Substitutions in a nanobody designed against a bacterial toxin-antitoxin protein

The target was the cytotoxic translational repressor of a toxin-antitoxin stability system from Candidatus Desulfovibrio trichonymphae, possibly only one domain of it. The binder was a 125-residue nanobody. Both chains are numbered sequentially, without antibody numbering conventions.

Target sequence: MWTVKIHKKVKKTLKAPPVPVQKAVELLTFELRAGGPVAGTWPNYGKLGDNKHHCHLKKGKPAYVAVWLEVKKETQTIEVTYVGTHGKAPY

Starting nanobody: QVQLVESGGGLVQAGGSLRLACIASGRTDSTYAVAWFRQAPGKEREFVAAITVLTERTYYGESVKGRFTISRDNAKNTVYLQMNRLKPEDTAVYFCAATLPYSEDLRNENVYSFWGQGTQVTVSS

The two are predicted to dock like this:
Amino acid sequence: MWTVKIHKKVKKTLKAPPVPVQKAVELLTFELRAGGPVAGTWPNYGKLGDNKHHCHLKKGKPAYVAVWLEVKKETQTIEVTYVGTHGKAPY
Amino acid sequence: QVQLVESGGGLVQAGGSLRLACIASGRTDSTYAVAWFRQAPGKEREFVAAITVLTERTYYGESVKGRFTISRDNAKNTVYLQMNRLKPEDTAVYFCAATLPYSEDLRNENVYSFWGQGTQVTVSS
């Protein structure tokens, strides 16, 4: 089982997206805890580097995405560093 | 696999406040959400509030919105229910409950597998 953390800046903004996006974040973080950083069943899932991952949280406009990092390999720790619209994503 | 212990119940005058605590132990890293339910004598158990562990998203029953606040202290594995402006109709046994799997219906008592023993709250006129 993996440790999943939510970055403070992300936590402060989790209530701003539409409710379906908020629920998608809850489901995604639960799945990451259970199965680790690879979320291949999620829309547009991809790796952005050795330890950086992203997916879309819903289909349609505006597109919402999540970005997460594998923080330390030996501790199996993931940190969600971005939840927001695709246009503002840090990739 | 999760043990829950409630505390903070008691007798309070109408208009007063109480803070309930739900302390979790065991496999708490597997918990998706924690909720409070209450049951008055002769009535069905009623949803009060819920909070998700990772994202701390909150849900409230209609009868308590604006008066009660659910919160979580991650370091202590403790969920709190701050109850303000208490009314005699809030008199009940309050139960803490937890669910491990994801659920979209956190108001439904049937999604919760682990329950505390309950703590009595009595609000006098």
């Amino acid at each position: 089982m993996w440790t999943v953390k939510i970055h403070k800046k992300v936590k402060k903004t989790l209530k701003a997206p539409p409710v379906p996006v908020q629920k998608a974040v809850e489901l995604l973080t639960f799945e990451l805890r259970a199965g680790g950083p690879v979320a291949g069943t999620w829309p547009n899932y991809g790796k952005l580097g050795d330890n950086k991952h992203h997916c879309h949280l819903k289909k349609g406009k505006p597109a919402y995405v999540a970005v997460w990092l594998e923080v330390k390999k030996e501790t199996q720790t993931i940190e969600v560093t971005y939840v927001g619209t695709h246009g503002k994503a840090p990739y | 696999q999760v043990q829950l212990v409630e505390s903070g119940g008691g007798l309070v005058q109408a208009g007063g406040s109480l803070r309930l605590a739900c302390i979790a132990s065991g496999r708490t890293d597997s918990t998706y959400a924690v909720a409070w339910f209450r049951q008055a004598p002769g009535k069905e158990r009623e949803f009060v509030a819920a909070i998700t562990v990772l994202t701390e998203r909150t849900y409230y029953g209609e009868s308590v919105k604006g008066r009660f606040t659910i919160s979580r202290d991650n370091a202590k594995n403790t969920v709190y229910l701050q109850m303000n402006r208490l009314k005699p109709e809030d008199t009940a046994v309050y139960f803490c409950a937890a669910t491990l799997p994801y659920s979209e219906d956190l108001r439904n008592e049937n999604v919760y597998s682990f329950w505390g023993q309950g703590t009595q709250v009595t609000v006098s006129s």

The target's site comprised the helical residues Lys11, Gln22, Lys23, Val25, Glu26, Leu27, Thr29, Phe30 and Arg33, the strand residues Val4 and Ile6, and the loop residues Met1, Leu14 and Lys15. All structures and binding outcomes here were computer predictions rather than measurements. Every substitution was made in the binder, on the best design so far, beginning with a nanobody that could not be placed reliably on the target.

1. Changing Leu54 to Ile in CDR2 was predicted to make the nanobody bind far better. Where no dependable complex had formed, Ile54 now rested against the target's Val4, Ile6, Thr29 and Arg33. Isoleucine is as hydrophobic as leucine but branches nearer the backbone, so shape probably made the difference on this largely nonpolar patch. The substitution was carried forward.

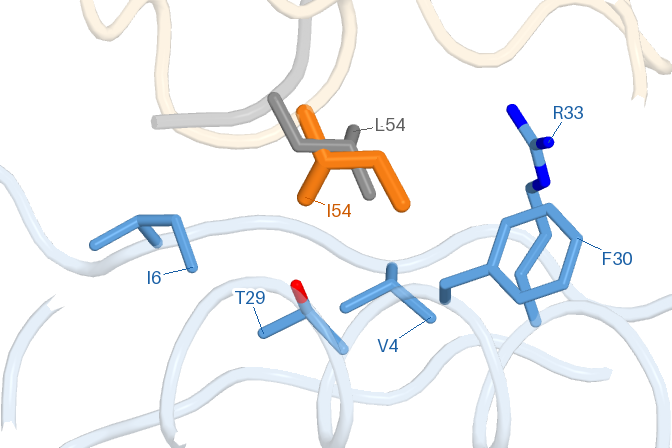
Leu54 to Ile beside target Val4, Ile6, Thr29, Phe30 and Arg33, with the old side chain gray, the new one orange and target residues blue. Here and below, any dashes link polar atoms that lie close in one sampled model; the text goes by what most predictions agree on, which may be fewer bonds.

2. After Ser30 to Glu in CDR1, the modelled interface was far less stable. Ser30 had made a backbone hydrogen bond to the target's Arg33, whereas the mutant had no reliable placement. An acid near arginine might have seemed suitable, and the contacts did not explain the loss. Ser30 was retained.

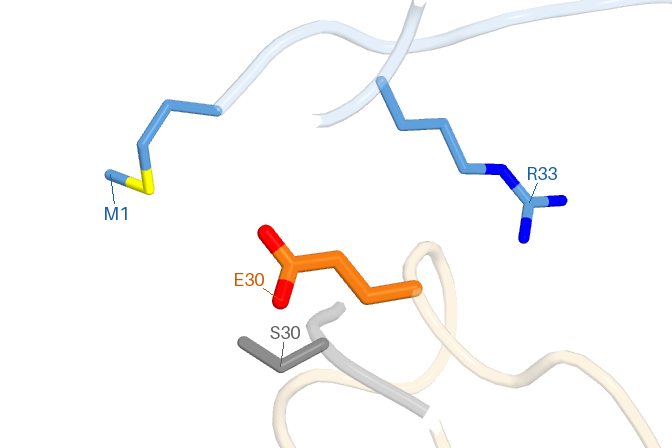
Ser30 to Glu, shown with target Met1 and Arg33.

3. The binder bearing Arg57 to Leu in CDR2 and Pro101 to Thr in CDR3 was predicted to engage the target more tightly than the best design so far. Arg57 had lain against the target's Glu26, and Leu57 reached Leu14 and Lys15 as well. Residue 101 only grazed target Phe30 in either form. The binder's Thr58 gained a backbone hydrogen bond to Lys15 and its Tyr59 a hydrogen bond to Glu26, while its Asp29 lost a backbone bond to Arg33. Removing a positive charge near Lys15 may have helped CDR2 settle, but neither substitution was tested alone. Both were kept.

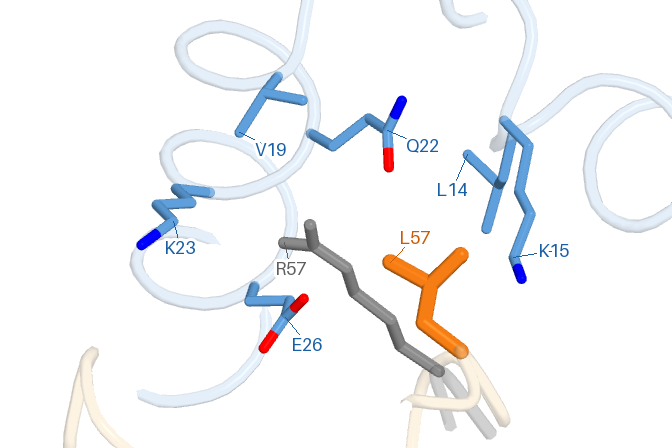
Arg57 to Leu among target Leu14, Lys15, Val19, Gln22, Lys23 and Glu26.

4. Here Ser30 to Met kept predicted binding about steady. The backbone bond to the target's Arg33 persisted, and the longer side chain reached Met1. That extra nonpolar contact apparently added little, and the mutant was not adopted.

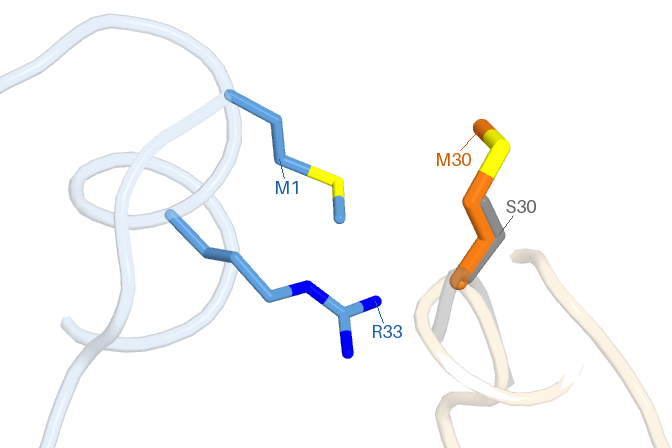
Ser30 to Met, shown with target Met1 and Arg33.

5. With Glu56 to Asp and Thr58 to Pro, both in CDR2, computed affinity roughly held. The shorter acid preserved the salt bridge to the target's Lys11 and also leaned against that residue. Pro58 kept the backbone bond to Lys15 and added packing there, while the binder's Ile54 lost touch with Ile6. The surviving polar links may explain the small net effect. Neither substitution was kept.

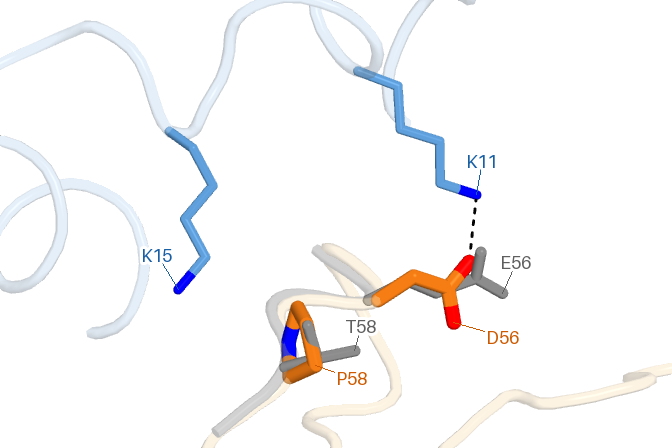
Glu56 to Asp and Thr58 to Pro beside target Lys11 and Lys15.

6. Ile54 to Leu with Thr58 to Arg was predicted to make the nanobody bind far worse. The binder shifted, and Leu54 left the target's Val4 and Arg33 to lie against Ile6, Leu14, Glu26 and Thr29. Arg58 made no lasting contact, forfeiting the bond to Lys15. CDR1 lost its backbone bonds to Arg33 and its contact with Phe30, and new contacts with Gln22 and Glu26 did not compensate. Poor leucine fit and repulsion between Arg58 and Lys15 were both possible causes. The mutant was discarded.

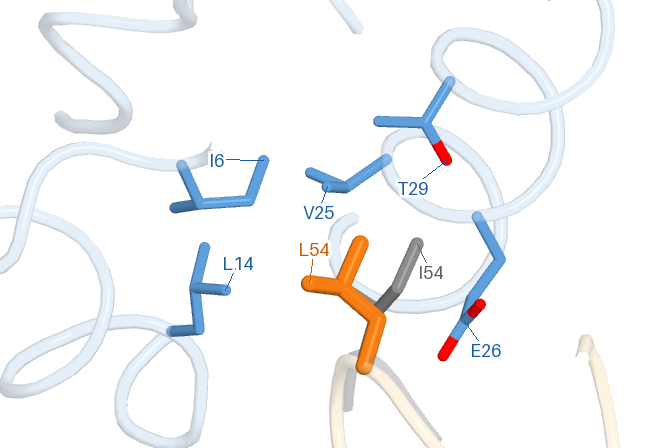
Ile54 to Leu, with the old binder laid onto the new pose, near target Ile6, Leu14, Val25, Glu26 and Thr29.

7. The predicted interface after Thr55 to Asp in CDR2 was far less stable. Thr55 had nestled against the target's Leu14 and Glu26, but the mutant could not be docked with confidence. A carboxylate between a hydrophobic residue and another acid would probably suffer both dehydration and repulsion. Thr55 stayed.

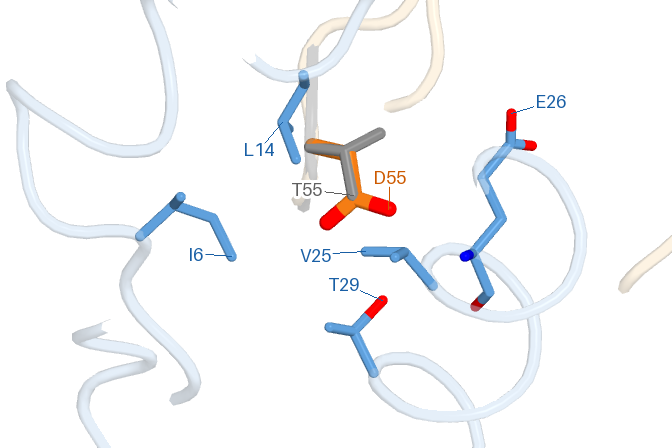
Thr55 to Asp, laid onto the earlier design's pose, near target Ile6, Leu14, Val25, Glu26 and Thr29.

8. The binder carrying Tyr32 to His in CDR1 and Ile54 to Leu was expected to engage the target far less tightly than the best design so far. Tyr32 had hydrogen-bonded to the target's Glu26 and rested on Phe30, whereas His32 merely brushed them. Leu54 retained only Val4 among isoleucine's partners. The binder's Thr31 also lost its backbone bond to Arg33, although Leu57 reached Gln22. Both substituted positions lost contacts, so the blame could not be divided. Neither change was kept.

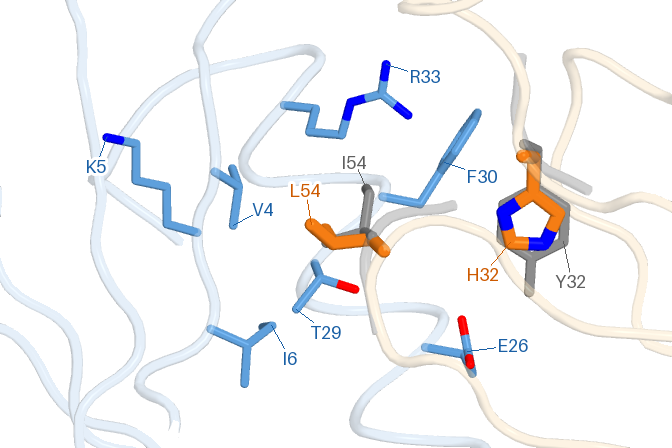
Ile54 to Leu and Tyr32 to His near target Val4, Lys5, Ile6, Glu26, Thr29, Phe30 and Arg33.

9. Thr58 to Pro, now alone, left modelled binding about level. Proline again preserved the backbone bond to the target's Lys15 and lay against that residue. Since proline has no amide hydrogen, the bond probably used its carbonyl, leaving the threonine side chain dispensable. The best design so far was unchanged.

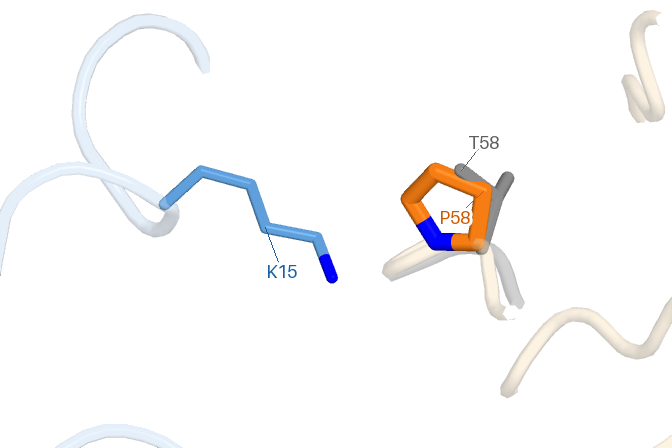
Thr58 to Pro beside target Lys15.

10. As a result of Thr31 to Ile in CDR1 and Ile54 to Leu, predicted affinity decreased greatly. Residue 31 went from a backbone bond with the target's Arg33 to a glancing contact. Leu54 kept Val4, Ile6 and Thr29 but lost Arg33. The binder's Tyr32 left Phe30 and its Thr58 lost the bond to Lys15, although Thr55 gained Ile6. Leucine at 54 had accompanied a poor result wherever it appeared, making it the likelier cause. The pair was rejected.

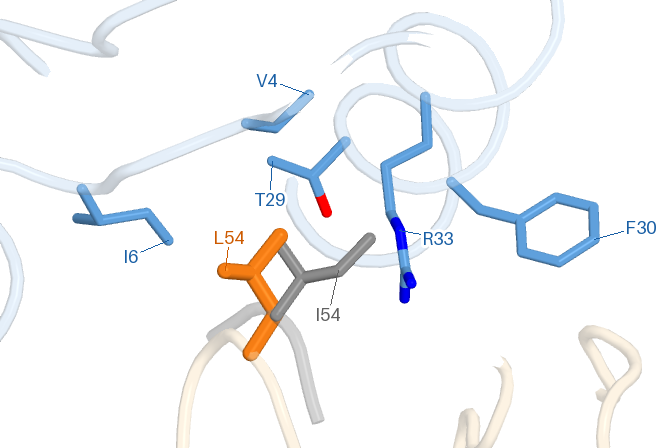
Ile54 to Leu near target Val4, Ile6, Thr29, Phe30 and Arg33.

11. With Tyr59 to Leu in CDR2, the nanobody was predicted to bind much as before. The hydrogen bond to the target's Glu26 disappeared, and Leu59 found no consistent partner. The binder's Leu57 lost Leu14, but its Thr55 reached Ile6 and its Glu104 formed a salt bridge with Lys23. The tyrosine's bond thus seemed either minor or replaceable. Tyr59 was left in place.

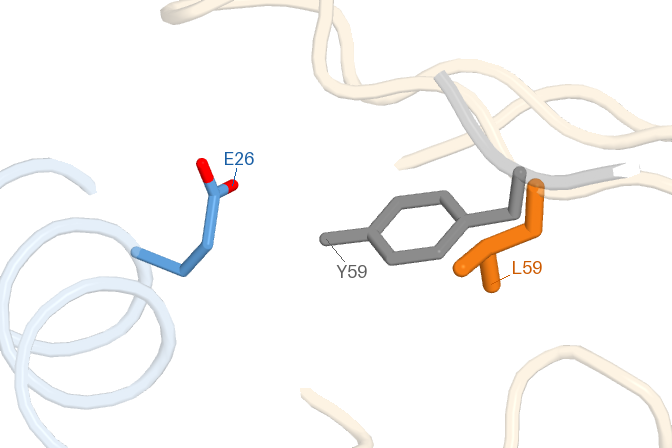
Tyr59 to Leu beside target Glu26.

12. Following Thr55 to Leu, the modelled interface was about as stable as before. Leucine kept threonine's contacts with the target's Leu14 and Glu26 and extended to Ile6 and Val25, while the binder's Tyr59 lost its bond to Glu26. This partly hydrophobic spot seemed to accept nonpolar bulk far more readily than negative charge, though without net benefit. The mutant was set aside.

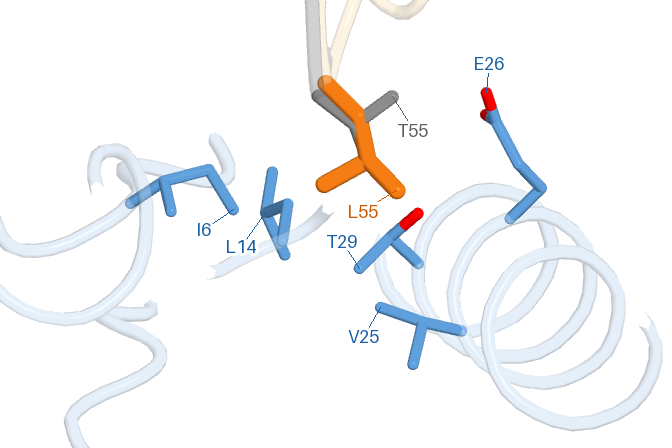
Thr55 to Leu among target Ile6, Leu14, Val25, Glu26 and Thr29.

13. The binder bearing Thr55 to Gln and Glu56 to Gln was predicted to engage the target far less tightly than the best design so far. No trustworthy complex remained. The original residues had supplied packing against the target's Leu14 and Glu26 and the salt bridge to Lys11. Burying a polar amide, removing the acid's charge, or both could have been responsible. Neither substitution was retained.

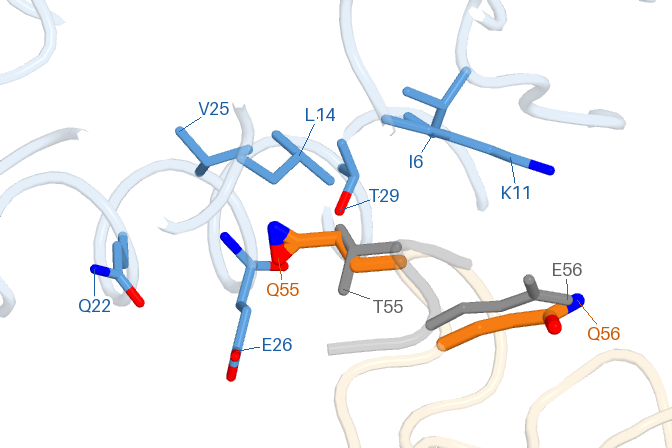
Thr55 to Gln and Glu56 to Gln near target Ile6, Lys11, Leu14, Gln22, Val25, Glu26 and Thr29.

14. Here Ser30 to Glu, retried in the design containing Leu57 and Thr101, raised predicted binding. Glu30 kept the backbone bond to the target's Arg33 and added contact with Met1. Methionine had done the same without benefit, so attraction to the nearby arginine may have contributed, although no salt bridge was seen. The contacts did not explain the reversal from mutant 2; perhaps the substitutions at 57 and 101 had secured the binder enough to accommodate glutamate. Glu30 was carried forward.

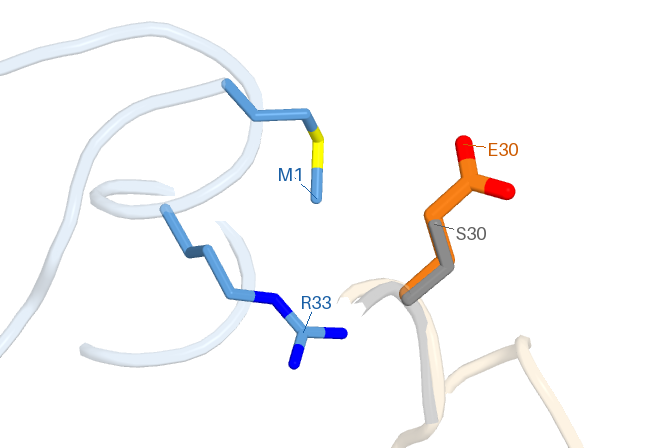
Ser30 to Glu in the later background, shown with target Met1 and Arg33.

15. As a result of Asp29 to Leu in CDR1, computed affinity decreased. Asp29 had only skimmed the target's Met1 and Arg33, and Leu29 made no persistent contact, yet the whole binder moved. Its Glu30 and Thr31 lost their backbone bonds to Arg33 and its Tyr32 left Phe30, while CDR2 gained backbone bonds to Glu26 and contact with Gln22. Aspartate may have supported the loop's shape or its attraction to Arg33, and it was retained.

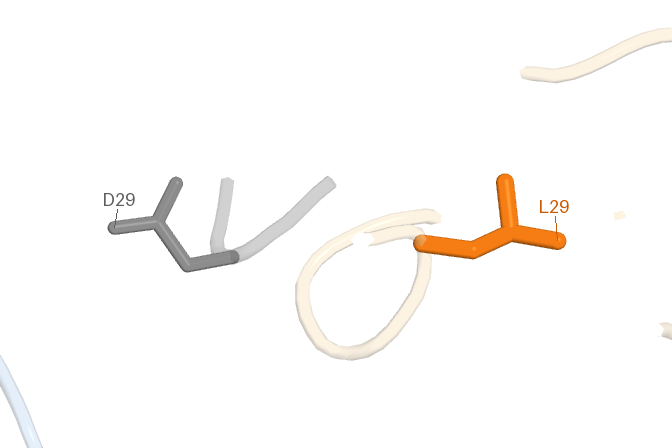
Asp29 to Leu, with the old binder laid onto the new pose and no target residue close enough to draw.

16. Thr31 to Ile by itself was predicted to make little difference to binding. The backbone bond to the target's Arg33 survived, as might be expected of a main-chain interaction. This strengthened the case against Leu54 in mutant 10, although the backgrounds differed at residue 30. Thr31 remained.

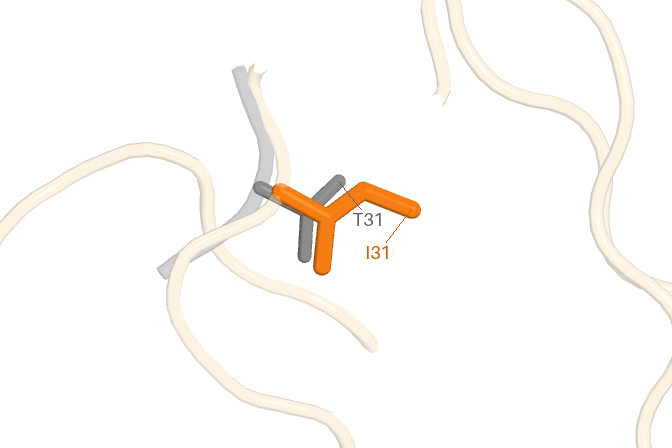
Thr31 to Ile, with no target residue close enough to draw.

17. The computed interface after Thr31 to Ser and Leu57 to Phe was less stable. Ser31 maintained the backbone bond to the target's Arg33, and Phe57 kept Leu14, Lys15 and Glu26 while adding Gln22. The contacts therefore did not account for the decline. The aromatic ring may have crowded the site, but an effect of serine could not be excluded. Both were dropped.

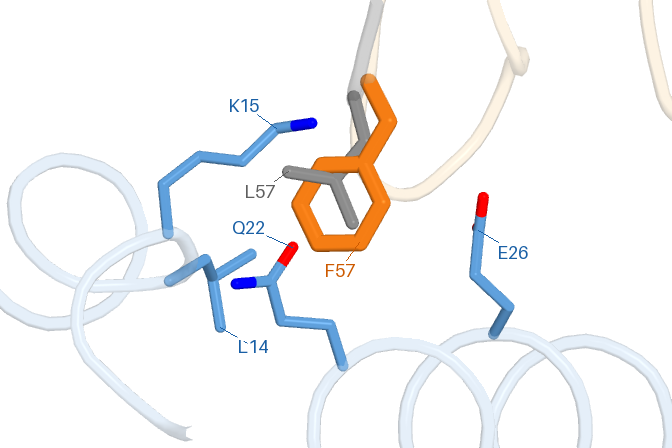
Leu57 to Phe among target Leu14, Lys15, Gln22 and Glu26.

18. The binder with Leu57 to Ser was expected to engage the target about as tightly as the best design so far. Serine exchanged leucine's packing against the target's Leu14, Lys15 and Glu26 for a hydrogen bond to Glu26. The binder's Tyr32 also bonded to Glu26, while its Tyr59 ceased to and its Ile54 lost Ile6. Position 57 evidently did not require a hydrophobic side chain. Leu57 was nevertheless kept.

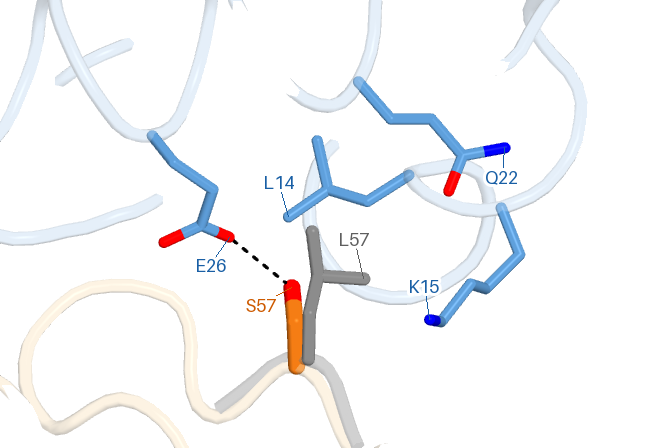
Leu57 to Ser among target Leu14, Lys15, Gln22 and Glu26.

19. Tyr32 to His, this time alone, lowered predicted binding. Histidine still lay against the target's Phe30, and the binder's Glu104 gained a backbone bond to Lys23, so no lost contact explained the result. The smaller, more polar ring probably covered Phe30 less effectively. Tyr32 was retained.

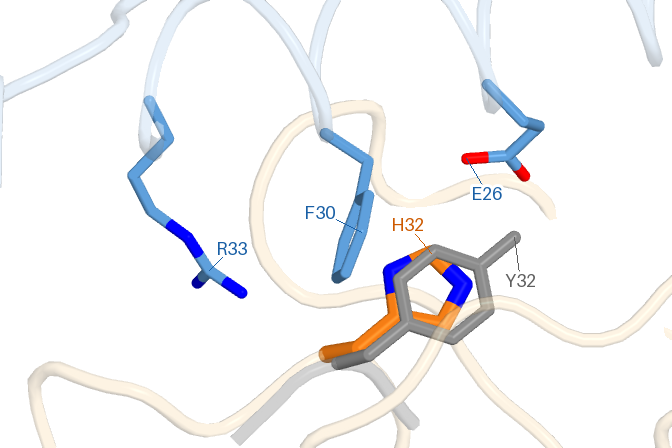
Tyr32 to His near target Glu26, Phe30 and Arg33.

The best design overall was mutant 14, which combined Ser30 to Glu, Leu54 to Ile, Arg57 to Leu and Pro101 to Thr. It had a confidently modelled interface and was predicted to bind far better than the starting nanobody.

Final nanobody: QVQLVESGGGLVQAGGSLRLACIASGRTDETYAVAWFRQAPGKEREFVAAITVITELTYYGESVKGRFTISRDNAKNTVYLQMNRLKPEDTAVYFCAATLTYSEDLRNENVYSFWGQGTQVTVSS

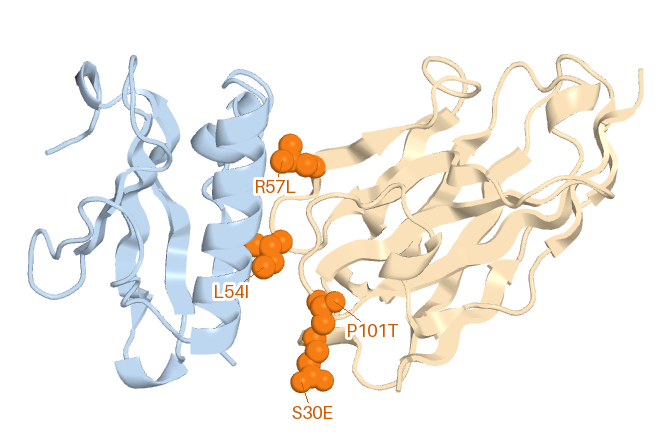
The whole final complex, with the target pale blue, the binder pale orange and side chains that differ from the start as orange spheres.

The predictions favored an interface led by CDR2, most clearly isoleucine at binder position 54 against the target's Val4, Ile6, Thr29 and Arg33. Position 55 suited threonine or leucine beside Leu14, position 56 an acid facing Lys11, and position 57 leucine or serine. Position 58 accepted threonine or proline, both preserving the backbone bond to Lys15. The target's Glu26 received hydrogen bonds from the binder's Thr52, Thr55 and Tyr59, the last of which could be spared. In CDR3, Tyr102 covered Glu26, Leu27 and Phe30, though neither it nor Thr52 was varied.

In CDR1, the predictions favored Asp29, backbone bonds from positions 30 and 31 to the target's Arg33, and tyrosine at 32 against Phe30. Glutamate at 30 helped only once Leu57 and Thr101 were present. They argued against leucine at 54 or 29, aspartate at 55 and histidine at 32. Glutamines at 55 and 56, arginine at 58, and serine at 31 with phenylalanine at 57 were suspect, but were tested only in combinations. Added nonpolar contact alone did little, whereas every mutant that lost the backbone bond between residue 31 and Arg33 was predicted to bind worse.